# Nanobody changes at the interface with a DUF2630 family protein

The target is a DUF2630 family protein from a Solirubrobacterales bacterium.

Target sequence: MTDERTLDRLLEHLRAQVAEARLLEREGAEPAEVEEHRRLVLRLQQQLAYAVRDLLTPTRRPPSARAIPTT

Starting nanobody (VHH), numbered sequentially rather than by an antibody scheme: DVQLVESGGGVVQPGGSLRLSCVASGYSIGDSSMGWYRQAPGKEREKVAHIRRFGGISYADSAKGRFTISRDESKNTVYLQMNSLRPEDTAAYYCRAIIAKEDAIYWGQGTLVTVSS

The predicted pose of the binder on its target:
């Protein structure tokens, strides 16, 4: 279910995680920590893209995050 | 002003436990990602545990199964419960806050943990 509140929350989360990743890189954090944050950023970008697509395509439901497991 | 103050360090025998506390002031910890880092003499500072603003938790391999990070927003405090301590855990332990809205990272002054055999 996608509405404007859902998009606003995803955007806030994404903005925060991008900013954290940039800060970590600037401060010389361990590569594994930076990569962990980068993966979260990518996941949030995908969620946002599906949410936008759902708003523009009235009958389409976004895929479940559980349908694309990561290891 | 943002300030992080660690406490709970000390001297403990191998196999013992300690609980570190990091009390934040000047902002609400709900607005930051928080972590624990350590630095032993002659070594680089390394991540021990991290709790993200929106809830994700991660641990260094050396800490998994022995250490637990948690936070209590009502006390504006982040904790590190350290169990099954080993001599190689001997280090200065630092609390770190990442406050994206301020474009800043803050560190505490550190608390010393010594695990003596």
């Amino acid at each position: 279910m996608t509405d404007e509140r859902t998009l606003d929350r995803l955007l806030e989360h994404l903005r925060a995680q991008v900013a954290e990743a940039r800060l970590l890189e600037r401060e010389g954090a361990e590569p594994a920590e930076v990569e962990e944050h980068r993966r979260l950023v990518l996941r949030l970008q995908q969620q946002l893209a599906y949410a936008v697509r759902d708003l523009l395509t009235p009958t389409r439901r976004p895929p479940s995050a559980r349908a694309i497991p990561t290891t | 002003d943002v300030q992080l103050v660690e406490s709970g360090g000390g001297v403990v025998q191998p196999g013992g436990s300690l609980r570190l506390s990091c009390v934040a002031s000047g902002y609400s910890i709900g607005d930051s990602s928080m972590g624990w880092y350590r630095q032993a003499p002659g070594k680089e500072r390394e991540k021990v545990a991290h709790i993200r603003r929106f809830g994700g938790i991660s641990y260094a391999d050396s800490a998994k199964g022995r250490f637990t990070i948690s936070r209590d927003e009502s006390k504006n405090t982040v904790y590190l419960q350290m169990n099954s301590l080993r001599p190689e855990d001997t280090a200065a332990y630092y609390c770190r806050a990442i406050i994206a809205k301020e474009d800043a990272i803050y560190w505490g002054q550190g608390t010393l943990v010594t695990v003596s055999s």

All structures and binding outcomes here are computed predictions, not measurements.

## F54R/I98L

In the starting design, the first incumbent, F54 in CDR2 rests against target H13, and I98 in CDR3 against target E20 and L24. The mutant ranks worse. It cannot be placed reliably on the target, so contacts do not show which change is responsible.

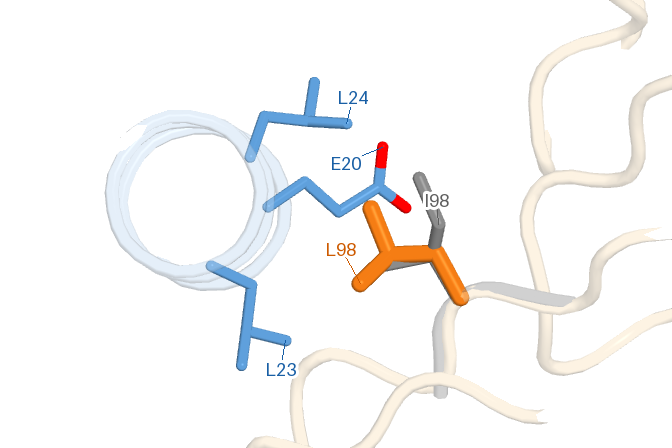
I98L overlaid on the incumbent's pose near target E20, L23 and L24, with the old side chain in gray, the new one in orange and target residues in blue. Dashes in these pictures mark polar contacts in a single prediction; the discussion ignores those that don't recur across predictions.

## A100G/D103L

In CDR3, A100 grazes target A16, A19, E20 and L23, while D103 makes a salt bridge and a backbone hydrogen bond with target R26. The pair is predicted to destabilize the complex. No dependable pose emerges, but leucine cannot form a salt bridge, and glycine may loosen the loop.

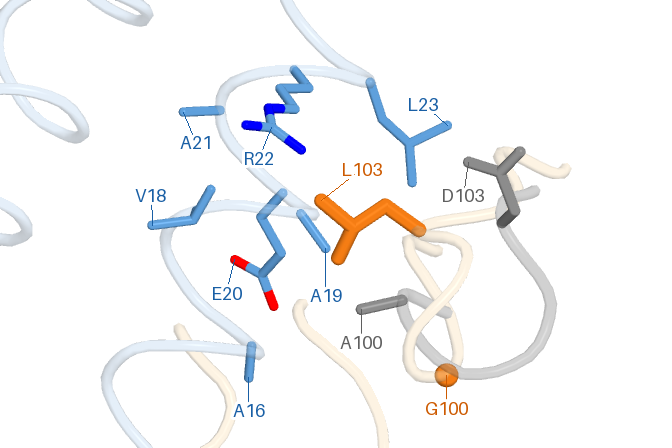
A100G/D103L overlaid on the incumbent's pose, with target residues including A16, A19, E20 and L23.

## S58D/A104N

S58 in CDR2 hydrogen-bonds to target E36, and A104 in CDR3 brushes target L23. This mutant underperforms in silico. Its placement is uncertain, though repulsion between the new aspartate and target E36 is a plausible cost.

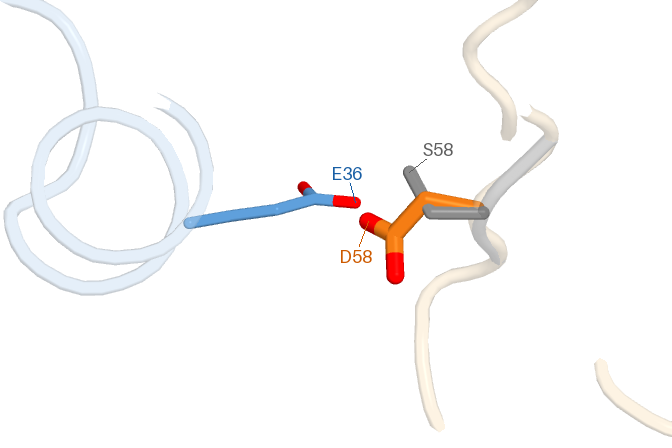
S58D overlaid on the incumbent's pose beside target E36.

## D103V

Binder D103, the partner of target R26, now changes alone. The result is expected to be a much weaker binder. The model finds no convincing pose, which suggests that pairing a carboxylate with this arginine helps anchor CDR3.

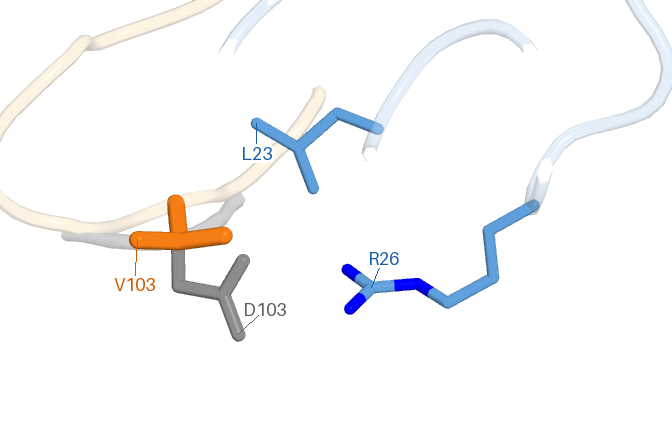
D103V overlaid on the incumbent's pose near target L23 and R26.

## A100P

Proline replaces binder A100, which lies loosely against the target helix between A16 and L23. The change is predicted to stabilize the complex, and the mutant becomes the incumbent. P100 packs against target A19, while binder I98 gains contact with target L23 and binder I105 with target L24. Proline restricts the backbone and probably holds CDR3 in a shape that fits these leucines.

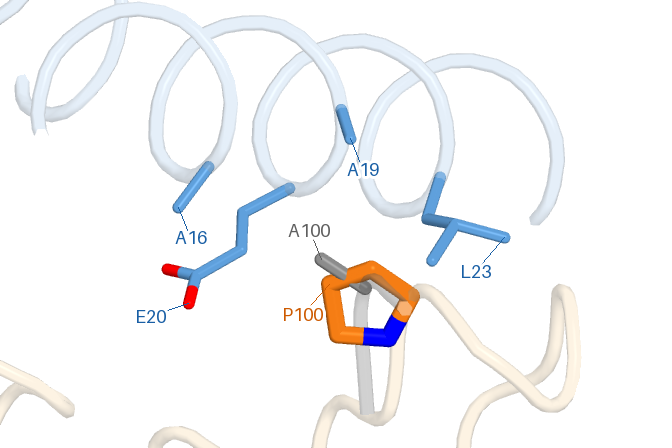
A100P with target A16, A19, E20 and L23.

## S58H/P100H

In the incumbent, S58 only skims target E36, and P100 sits on target A19. Histidine at both positions ranks far worse. There is no trustworthy pose to inspect, but losing proline's rigidity or adding bulk at either site could be responsible.

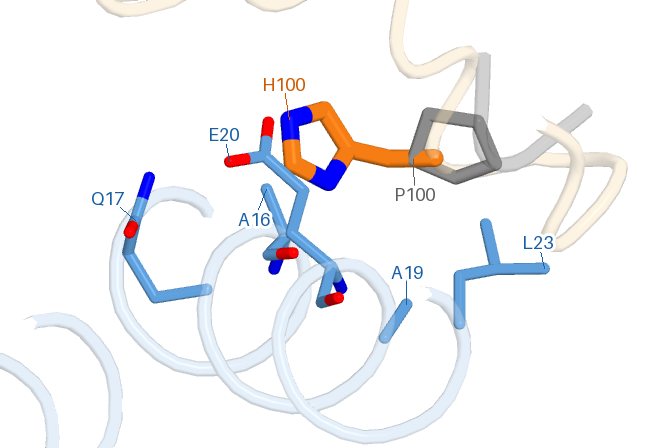
P100H overlaid on the incumbent's pose near target A16, Q17, A19, E20 and L23.

## F54H/P100F

Binder F54 lies against target E12 and H13, and binder P100 against target A19. Together the changes are predicted to be severely damaging. The binding geometry is unresolved. Phenylalanine may be too large for position 100, although this mutant cannot separate the two effects.

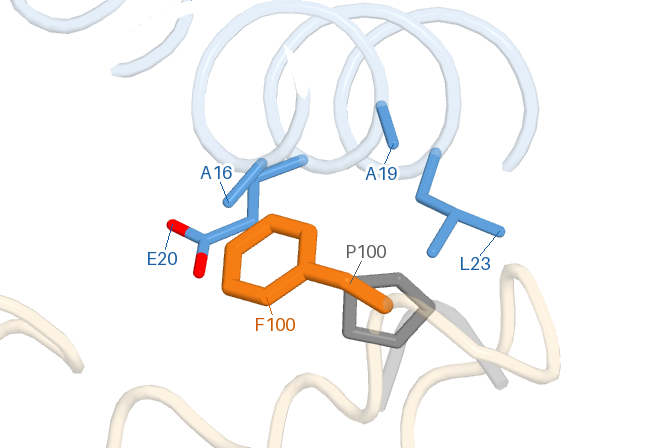
P100F overlaid on the incumbent's pose near target A16, A19, E20 and L23.

## F54L/D103N

These changes replace the binder's aromatic ring on target E12 and H13 and its carboxylate at target R26. The mutant underperforms badly in silico, and its pose is unreliable. Asparagine resembles aspartate in shape but is neutral, so lost charge is a likely cause, perhaps compounded by the missing ring.

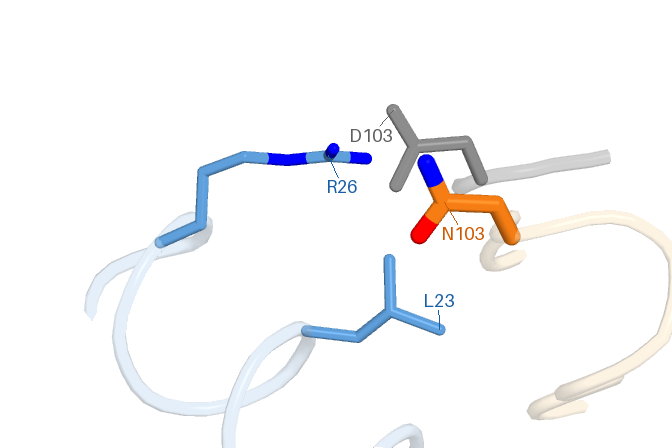
D103N with target L23 and R26.

## R52D/I99V

R52 in CDR2 forms a salt bridge with target E36 and leans on target L40, while I99 in CDR3 has marginal contact with target L23. The mutant outperforms the incumbent in silico, and both changes carry forward.

D52 hydrogen-bonds to target Q17, and V99 remains peripheral. The switch of partners points to position 52, where a short polar side chain may fit better than arginine, but neither change is tested alone.

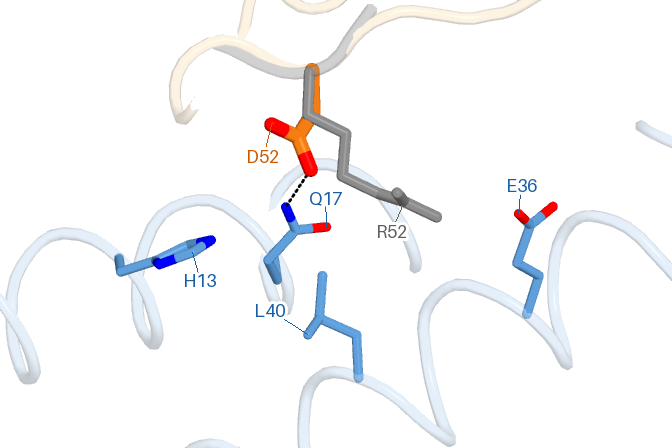
R52D with target H13, Q17, E36 and L40.

## P100M/D103L

Binder P100 contacts target A19, and binder D103 pairs with target R26. Replacing both is predicted to destabilize the complex greatly.

The pose shifts. M100 spreads across target A19, E20 and L23, but L103 hardly reaches target L23 and R26, and binder I98 loses its packing with target L23. The added hydrophobic surface apparently cannot make up for the lost polar bonds and loop restraint.

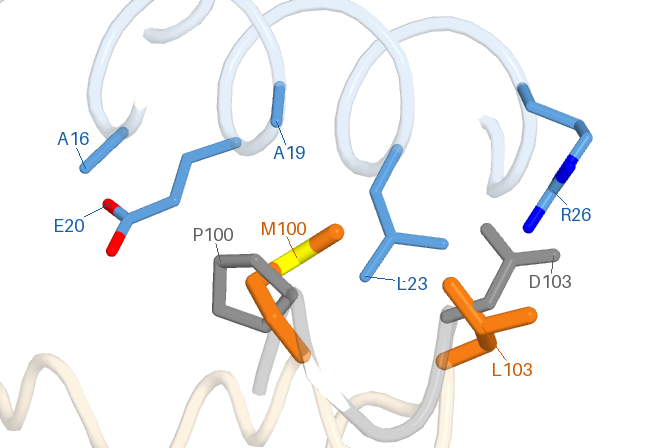
P100M/D103L with target A16, A19, E20, L23 and R26.

## F54H/G56V

In CDR2, F54 now covers target E12, H13 and A16, while G56 has no consistent partner. This combination ranks better and becomes the incumbent.

H54 stays against target E12 and H13, V56 reaches target L40, and binder S33 gains a backbone hydrogen bond to target E20. Valine on leucine is a plausible source of the gain, though the changes are not separated. The result also suggests that P100F was the main liability in F54H/P100F.

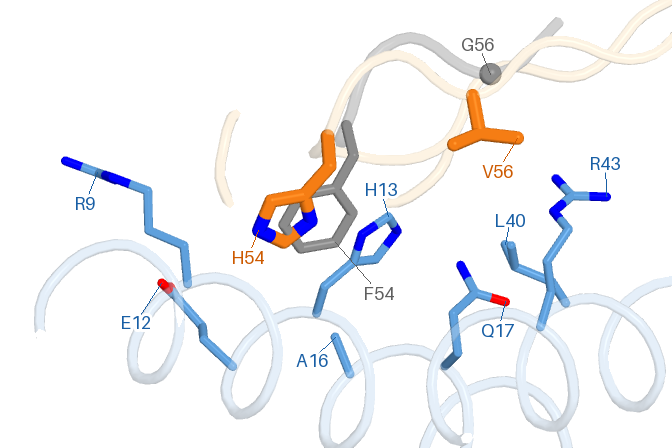
F54H/G56V with target residues including E12, H13, A16 and L40.

## I98V/D103S

Binder I98 nestles among target E20, L23 and L24, and binder D103 holds target R26. With both side chains shortened, the mutant is expected to bind far more weakly.

V98 no longer packs against target L24. S103 keeps the backbone hydrogen bond to target R26 but loses the salt bridge. Target E20 gains a hydrogen bond from binder H50 and loses the backbone bond with binder S33. The backbone contact at 103 seems insufficient without the charge, though reduced packing may also contribute.

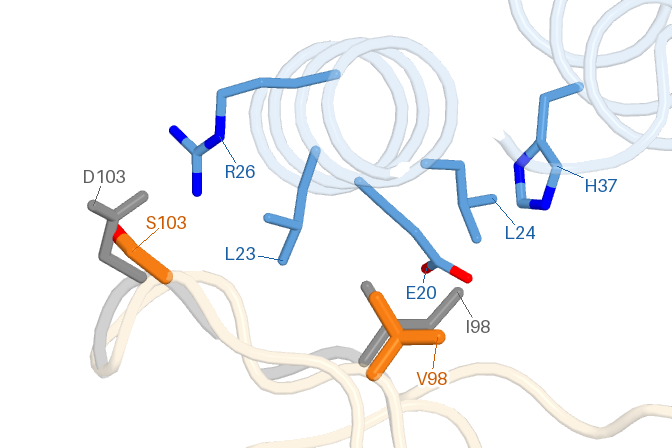
I98V/D103S with target E20, L23, L24, R26 and H37.

## D52E/P100H

The incumbent's D52 hydrogen-bonds to target H13 and Q17, and its P100 rests on target A19, E20 and L23. The mutant ranks much worse.

E52 keeps both hydrogen bonds and presses on target H13. H100 contacts target A16 and hydrogen-bonds to target E20, and binder Y37 gains packing with target E33. However, binder S33 loses its backbone bond to target E20, V56 its packing with target L40, and S58 its bond to target E36. The larger side chains may make local contacts at the expense of the wider fit.

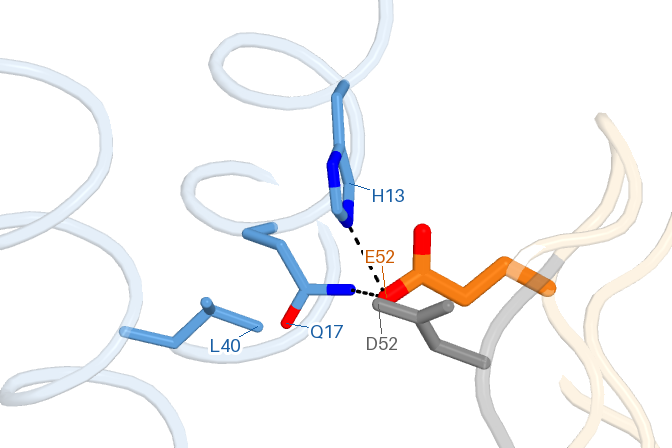
D52E with target H13, Q17 and L40.

## I57T

I57 in CDR2 makes no lasting contact with the target. Threonine is predicted to be tolerated, ranking about the same, and the incumbent stays. T57 also finds no partner, which probably explains the indifference. Binder E44 is no longer close to the like-charged target E30, without evident benefit.

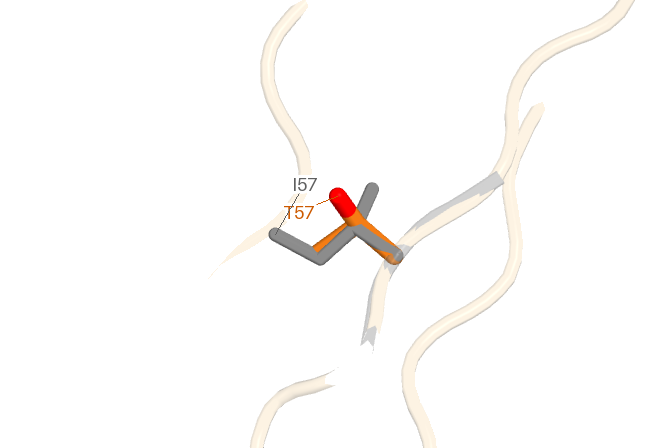
I57T, with no target residue near enough to draw.

## S33H/A104R

S33 in CDR1 hydrogen-bonds to target E20 through both backbone and side chain, while binder A104 lightly touches target L23 and R26. The pair is predicted to be highly damaging. No clear pose results. Histidine may crowd target E20, and arginine may repel target R26.

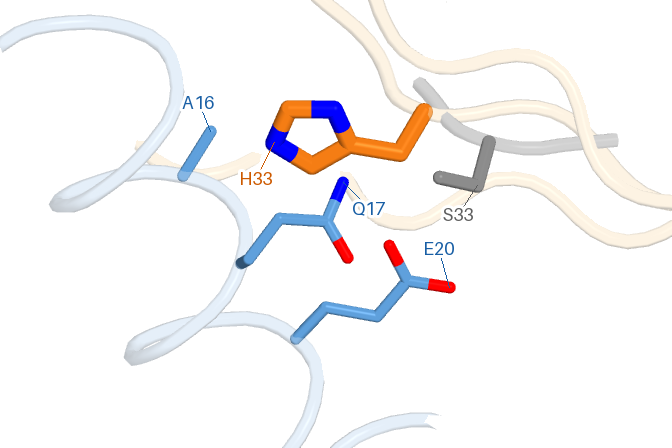
S33H with target A16, Q17 and E20.

## R53E/I98S

R53 in CDR2 lies against target A16, and binder I98 against target E20, L23 and L24. In silico, this mutant underperforms by a wide margin. It cannot be positioned with confidence, but serine likely gives up hydrophobic packing, and glutamate may be unwelcome near target E12 and E20.

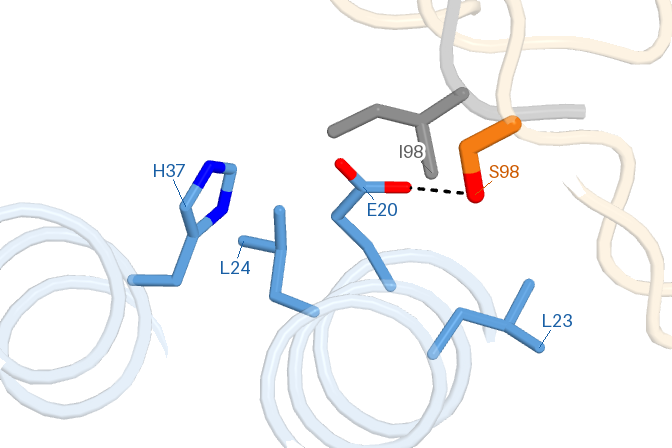
I98S with target E20, L23, L24 and H37.

## R53T/R96K

Binder R53 contacts target A16, and R96 in CDR3 forms a salt bridge with target E33. The changes are predicted to be advantageous, and both are kept.

T53 only grazes target H13, A16, Q17 and E20, while K96 preserves the salt bridge. Binder I98 loses its packing with target L23. Binder E44 is no longer near target E30, but that also occurs in I57T without a gain. The contacts do not clearly explain the improvement.

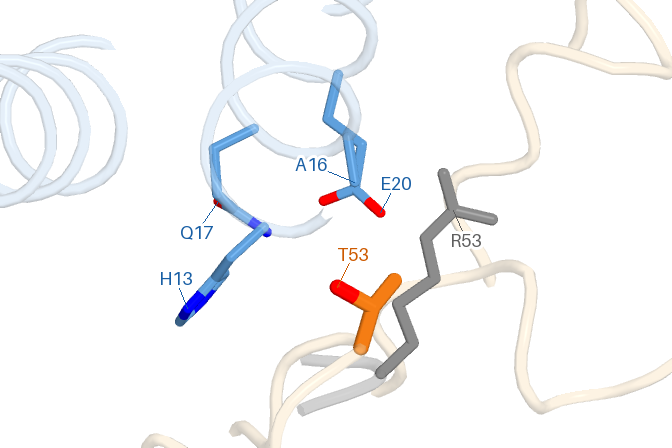
R53T with target H13, A16, Q17 and E20.

## R52D/R53T/F54H/G56V/R96K/I99V/A100P

The best design overall carries these changes. It ranks far better than the start, and its predicted interface is moderately confident.

Final sequence: DVQLVESGGGVVQPGGSLRLSCVASGYSIGDSSMGWYRQAPGKEREKVAHIDTHGVISYADSAKGRFTISRDESKNTVYLQMNSLRPEDTAAYYCKAIVPKEDAIYWGQGTLVTVSS

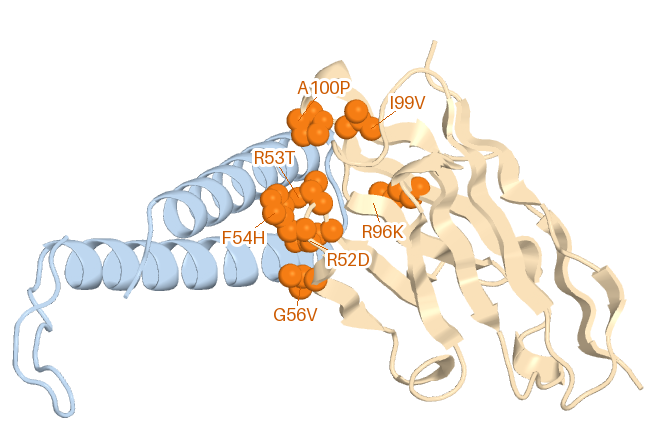
The final complex, with the target in pale blue, the binder in pale orange and side chains that differ from the start as orange spheres.

## What the predictions favor

In CDR3, the predictions favor aspartate at 103 to pair with target R26 and proline at 100 against target A19 and E20. Single changes support both preferences. Binder I98 and I105 supply hydrophobic packing around target L23 and L24.

In CDR2, the favored combination is a short acid at 52 near target H13, threonine at 53, histidine at 54 against target R9, E12 and H13, and valine at 56 on target L40. These arrive in paired changes, so their individual worth is uncertain. The target's glutamates are met by hydrogen-bond donors and positive charges: binder S33 meets target E20, binder Y37 and K96 meet target E33, and binder K47 and S58 meet target E36.

The predictions argue most consistently against removing the charge at binder position 103. On evidence from paired changes only, they also disfavor bulky residues at 100, replacing I98, and enlarging S33 or S58.